# A minibinder at a methyltransferase DNA-binding domain

The target, a methylated-DNA-[protein]-cysteine S-methyltransferase DNA binding domain-containing protein: MDDYVEDVLALVERIPAGRVMSYGAIADWVGRGGPRQVGTVMARYGGSVPWHRVVTANGRLPPGHESEALRRHAAEGTPMRGERVDMRVAAWAPPGGWRGDQAGRPTPPRRGSPAAPARPTALAPPK

The starting 65-residue minibinder: SESEIERYLERLGFDPRFALFMFEEEIEYGDDVEFSDRELEILEYLARKYDSEELKEYIRRYRSR

In silico complex, binder last:
Amino acid sequence: MDDYVEDVLALVERIPAGRVMSYGAIADWVGRGGPRQVGTVMARYGGSVPWHRVVTANGRLPPGHESEALRRHAAEGTPMRGERVDMRVAAWAPPGGWRGDQAGRPTPPRRGSPAAPARPTALAPPK
Amino acid sequence: SESEIERYLERLGFDPRFALFMFEEEIEYGDDVEFSDRELEILEYLARKYDSEELKEYIRRYRSR
């Protein structure tokens, strides 16, 4: 399992019950790729992590798994608006942040690497 | 062609419904998303397959910018 897959899955493991992260927020935390690359990791390797805690930016649950995700969110007390997670309340980020928000100048996270791709390439040719 | 699109999505680990879900997330997440010609072809395919008026309208606006 390469470092990107490990980084994504490790972050998902840290999301507390009752809280969620969006695919885009996960990509930002990892510092490379985009939502589609996170989606690929979740589709291929997400079965053993709390996958229901990964949702879209608007709180949409993964298709084909809505009933199980709803059951898990109900058991965990996740704030909901209908069939969507209420992202205004439930969205979570790892503690410590990248910068203090009270400084009034948030800085996006960066993971500098000589070969890090910056572009989501969900349509890239097969490896 | 549609078969090329479906093979590409399969290699990503996406069935077409998950592909729609993920492209919609990317659109919702980013303000200045740039799509390649192949990606736009896939978006058009998904908009037709799922009869998504929201995605059809998004593509129209994207092509007009």

The binder's second helix lies across target Y23, P35 and P63, and its glutamates pair with target R36 and R60. Its first helix reaches target T40 and R44. All structures and binding effects here are computed, not measured, and may be mistaken.

Each step makes swaps in the parent, meaning the best binder so far.

## Helix 2 and its neighbours

Step 1. Following L12E/R17A/F21N, the binder is predicted to bind less tightly. Binder F21 spans target Y23, T56 and R60 through P63, whereas N21 reaches only Y23. Binder A17 only grazes target P63, and the pose shifts. Lost packing is a plausible cause.

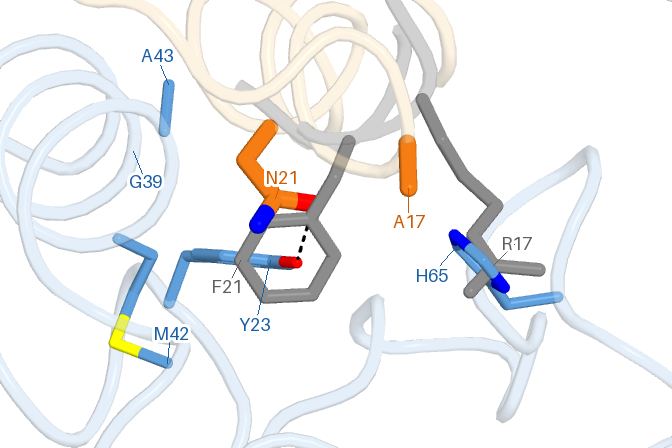
F21N and R17A, with the old binder laid onto the new pose, show old side chains in gray, new ones in orange and target Y23, G39, M42, A43 and H65 in blue. In every panel, a dashed line is a polar contact in that particular model; the text goes by what most predictions agree on, which may be fewer bonds.

Step 2. The F14Q/R17V/M22V variant's predicted affinity decreases. Binder Q14 trades packing for a hydrogen bond to target T40, while V17 still meets target P63. The short, branched V22 keeps target R36 but loses Y23, P35 and G39, which again suggests a cost in nonpolar contact.

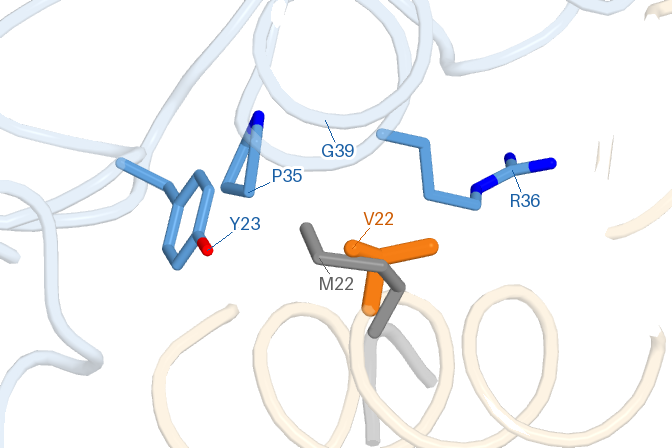
M22V is shown with target Y23, P35, R36 and G39.

Step 3. E24S/E25S/I42W greatly destabilizes the modelled complex. No reliable pose emerges. In the parent, E24 pairs with target R60 and E25 hydrogen-bonds to the backbone of target G24 and A57. Serine is probably too short for either job, though the bulky binder W42 may also interfere.

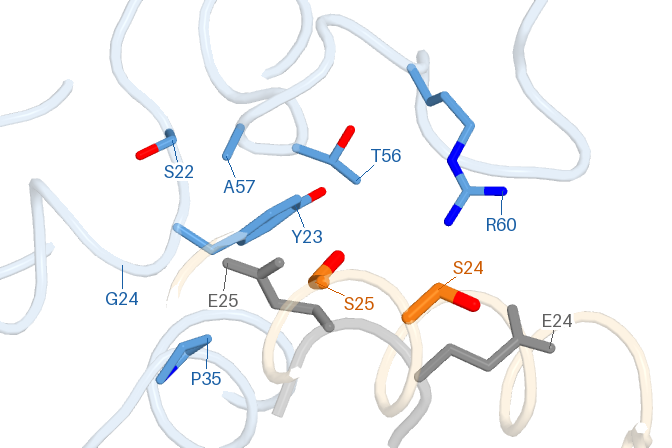
E25S and E24S are shown with target S22, Y23, G24, P35, T56, A57 and R60.

Step 4. Following M22G, the binder is expected to bind less tightly. Without a side chain, this position scarcely reaches target Y23, P35, R36 and G39, and the pose moves. Methionine seems to fill useful space in this parent.

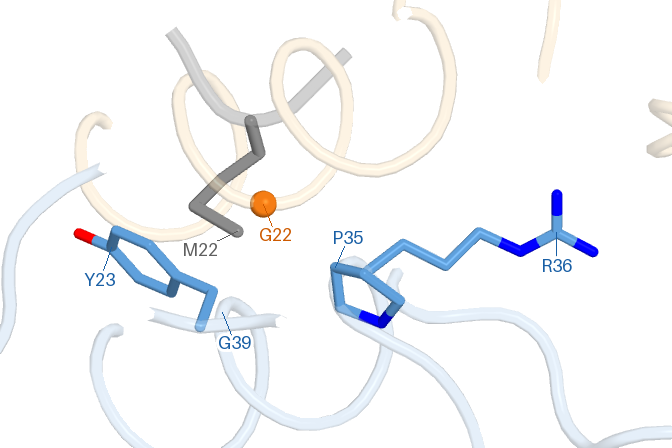
M22G is shown with target Y23, P35, R36 and G39.

Step 5. The L12S/F23D/E28I/F35E variant's computed affinity falls sharply. Its placement is uncertain. The swaps remove the ring lying against target R36 and the carboxylate engaging target N58 and R60. Making several hydrophobic residues polar could also weaken the binder's fold.

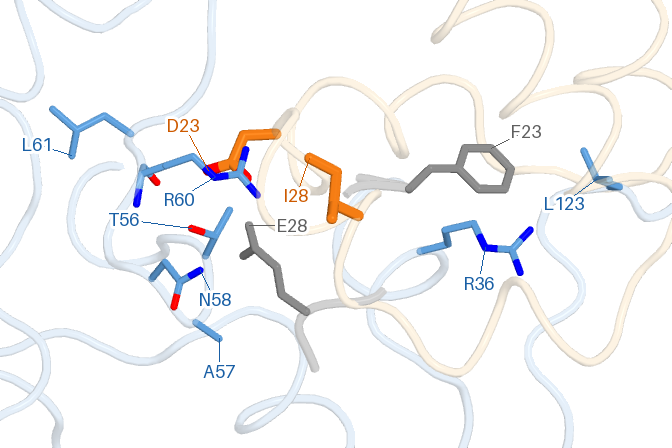
E28I and F23D, laid onto the parent's pose, are shown with target R36, T56, A57, N58, R60, L61 and L123.

Step 6. F21N alone strongly destabilizes the predicted complex. With no dependable pose left, this parent appears to rely on the ring stretching from target Y23 to P63. The same swap costs less within step 1, so its surroundings seem to matter.

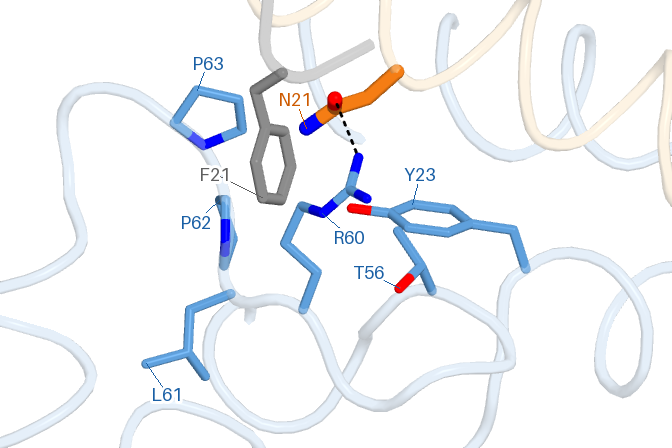
F21N is shown with target Y23, T56 and R60 through P63.

## Helix 1 and the loop into helix 2

Step 7. Following R11E/L12E/F23L, binding is predicted to weaken. Binder positions 11 and 12 lose their backbone hydrogen bonds to target R44 and T40, and L23 leaves target R36. Since those bonds use the binder's backbone, their loss probably reflects the shifted pose.

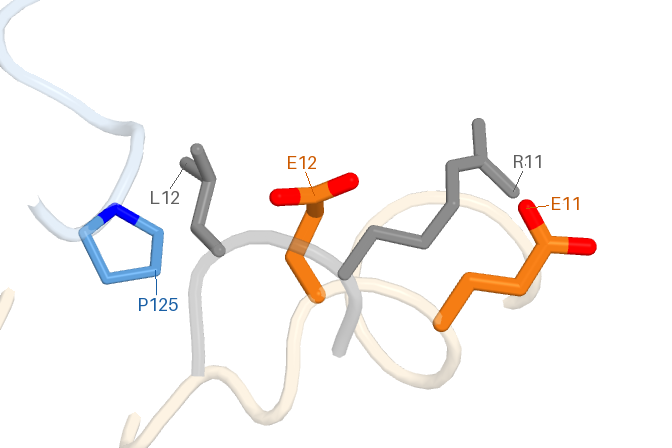
L12E and R11E are shown near target P125, with the old binder laid onto the new pose.

Step 8. The E6R/R11E/M22G/F23L variant's predicted affinity drops steeply. It cannot be placed reliably. Trimming binder M22 and F23 plausibly strips packing around target R36, but the charge reversals in helix 1 may contribute.

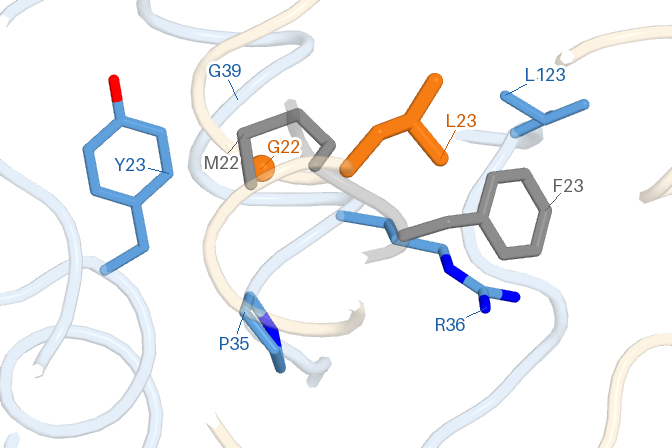
M22G and F23L are shown with target Y23, P35, R36, G39 and L123.

Step 9. D15N stabilizes the modelled complex and is carried forward. A neutral amide replaces a negative charge in the binder's loop, and the pose shifts. Neither residue touches the target consistently, so the contacts do not explain the gain.

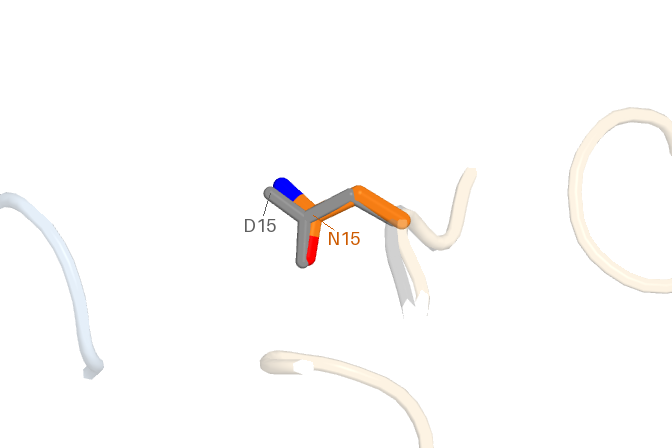
D15N is shown with the old binder laid onto the new pose and no target residue close enough to draw.

Step 10. Following R17A/F21N/M22G/E26Q, the binder is predicted to bind much more tightly, and it becomes the parent. In a shifted pose, binder A17 rests on target P62 and P63, and N21 hydrogen-bonds to the backbone of target L61. Binder G22 bonds backbone to backbone with target R36, while Q26 replaces a salt bridge with hydrogen bonds to that arginine's side chain and backbone. Binder N15 now bonds to target A43 and H65.

F21N and M22G each hurt alone in the starting design. Perhaps the smaller side chains together let the helix settle differently, but no single swap can take the credit.

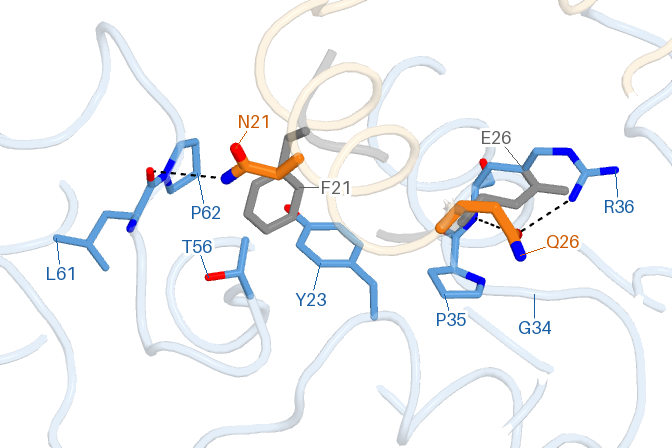
F21N and E26Q are shown with target Y23, G34, P35, R36, T56, L61 and P62, with the old binder laid onto the new pose.

Step 11. The F14L variant's computed affinity decreases greatly. Leucine keeps contact with target A43 and adds R44, so the contacts alone do not account for this. The flat aromatic ring may support the binder's loop better.

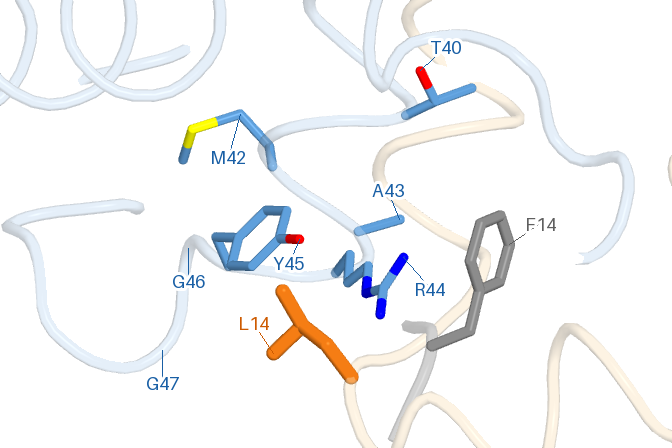
F14L is shown with target T40 and M42 through G47.

## Helices 2 and 3 around target R36

Step 12. L40I leaves the predicted stability about unchanged, and the parent stays. Neither side chain holds a target contact. The backbone bond from binder G22 to target R36 disappears, suggesting that it contributes little.

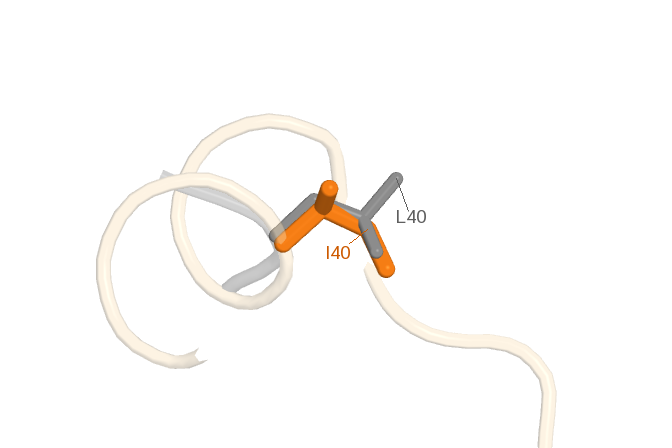
L40I is shown with no target residue close enough to draw.

Step 13. Following A17S/A19V/N21F/Q26E, binding is expected to be far weaker. No trustworthy pose remains. The swaps remove the amides that bond to target L61 and R36, and the restored F21 and E26 may suit a binder with G22 poorly.

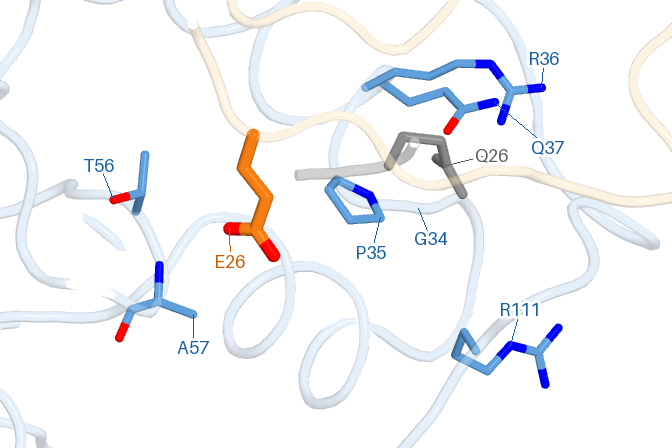
Q26E, laid onto the parent's pose, is shown with target G34 through Q37, T56, A57 and R111.

Step 14. The R11F/N15D/F23Y/Y29I variant's predicted affinity falls sharply. Binder D15 keeps the bonds to target A43 and H65, binder Y23 still meets target R36, and I29 gains target P35. However, the pose moves, breaking hydrogen bonds from binder N21 to target L61 and from Q26 to the target R36 side chain. The damage may be indirect.

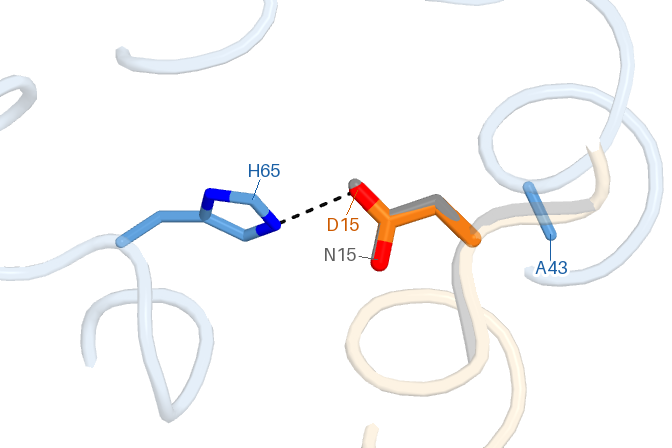
N15D is shown with target A43 and H65.

Step 15. E25I/D32N/E34Q/E39K severely destabilizes the computed complex. The pose is unresolved, but chemistry suggests reasons. Isoleucine cannot reproduce binder E25's hydrogen bonds to target G24 and A57, and K39 puts a positive charge where glutamate paired with target R36.

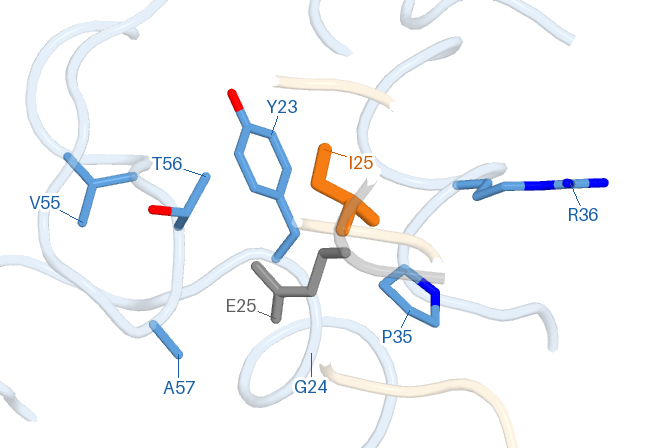
E25I is shown with target Y23, G24, P35, R36, V55, T56 and A57.

## The flank near target A43

Step 16. Following L12E/A19V/E54T, the binder is predicted to bind more tightly, and all three swaps are kept. Binder A19 only brushes target G39 and A43, whereas V19 makes hydrophobic contact with target L123. Binder E12 largely releases target R44, and T54 has no stable target contact. Elsewhere, binder E25 gains a hydrogen bond to target S22.

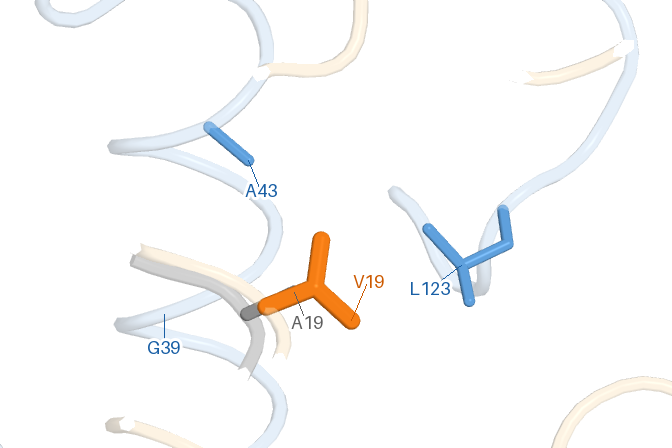
A19V is shown with target G39, A43 and L123.

Step 17. The V19A variant's modelled affinity decreases, so valine stays. Alanine gives up the contact with target L123. This reversal isolates one swap from step 16 and suggests that valine's extra methyl groups supply useful packing.

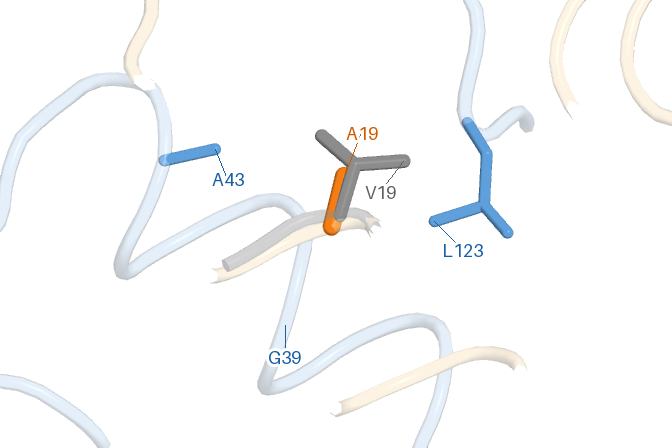
V19A is shown with target G39, A43 and L123.

Step 18. E12Q/F14Q/N21F/Y50I greatly destabilizes the predicted complex. Binder F14 lies against target T40, A43, R44, L123 and P126, but Q14 retains only A43. Binder F21 regains its broad contacts, yet the pose shifts and E25 loses its bonds to target S22 and G24. These losses may outweigh the recovered packing.

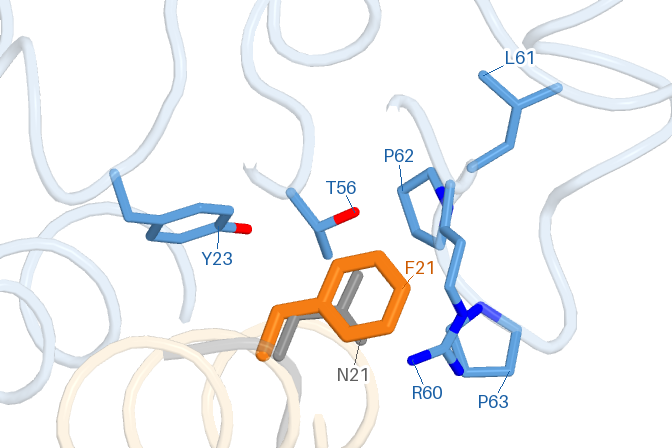
N21F is shown with target Y23, T56 and R60 through P63.

## The whole interface

The best design comes from step 16 and is predicted to bind far more tightly than the start. It carries L12E/D15N/R17A/A19V/F21N/M22G/E26Q/E54T.

Its sequence: SESEIERYLEREGFNPAFVLNGFEEQIEYGDDVEFSDRELEILEYLARKYDSETLKEYIRRYRSR

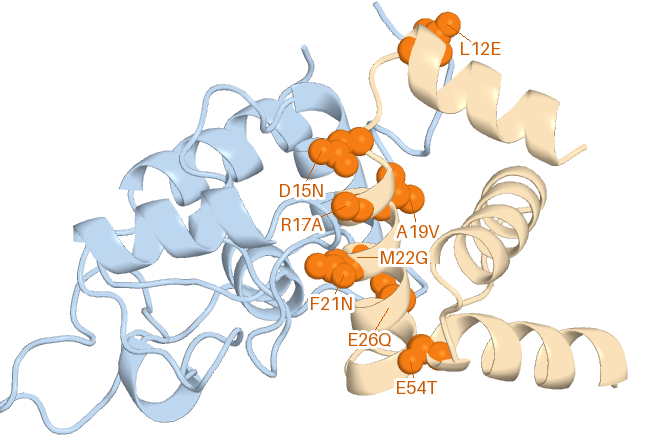
The final complex shows the target in pale blue and the binder in pale orange, with side chains that differ from the start as orange spheres.

The predictions favor a hydrophobic patch on the binder: aromatic F14 by target A43, V19 against target L123, and F18, never varied, against target Y23, M42 and W51. Around it they favor acids, with binder E25 bonding to target S22, G24 and A57, E24 and E28 facing target R60, and E39 facing target R36. These acids change only in groups, so their individual worth is uncertain.

The predictions also favor neutral N15 in the binder's loop, and small A17 and G22 together with the amides N21 and Q26. They argue against stripping the interface acids, replacing F14 with leucine, or shrinking binder position 21 or 22 without the accompanying swaps.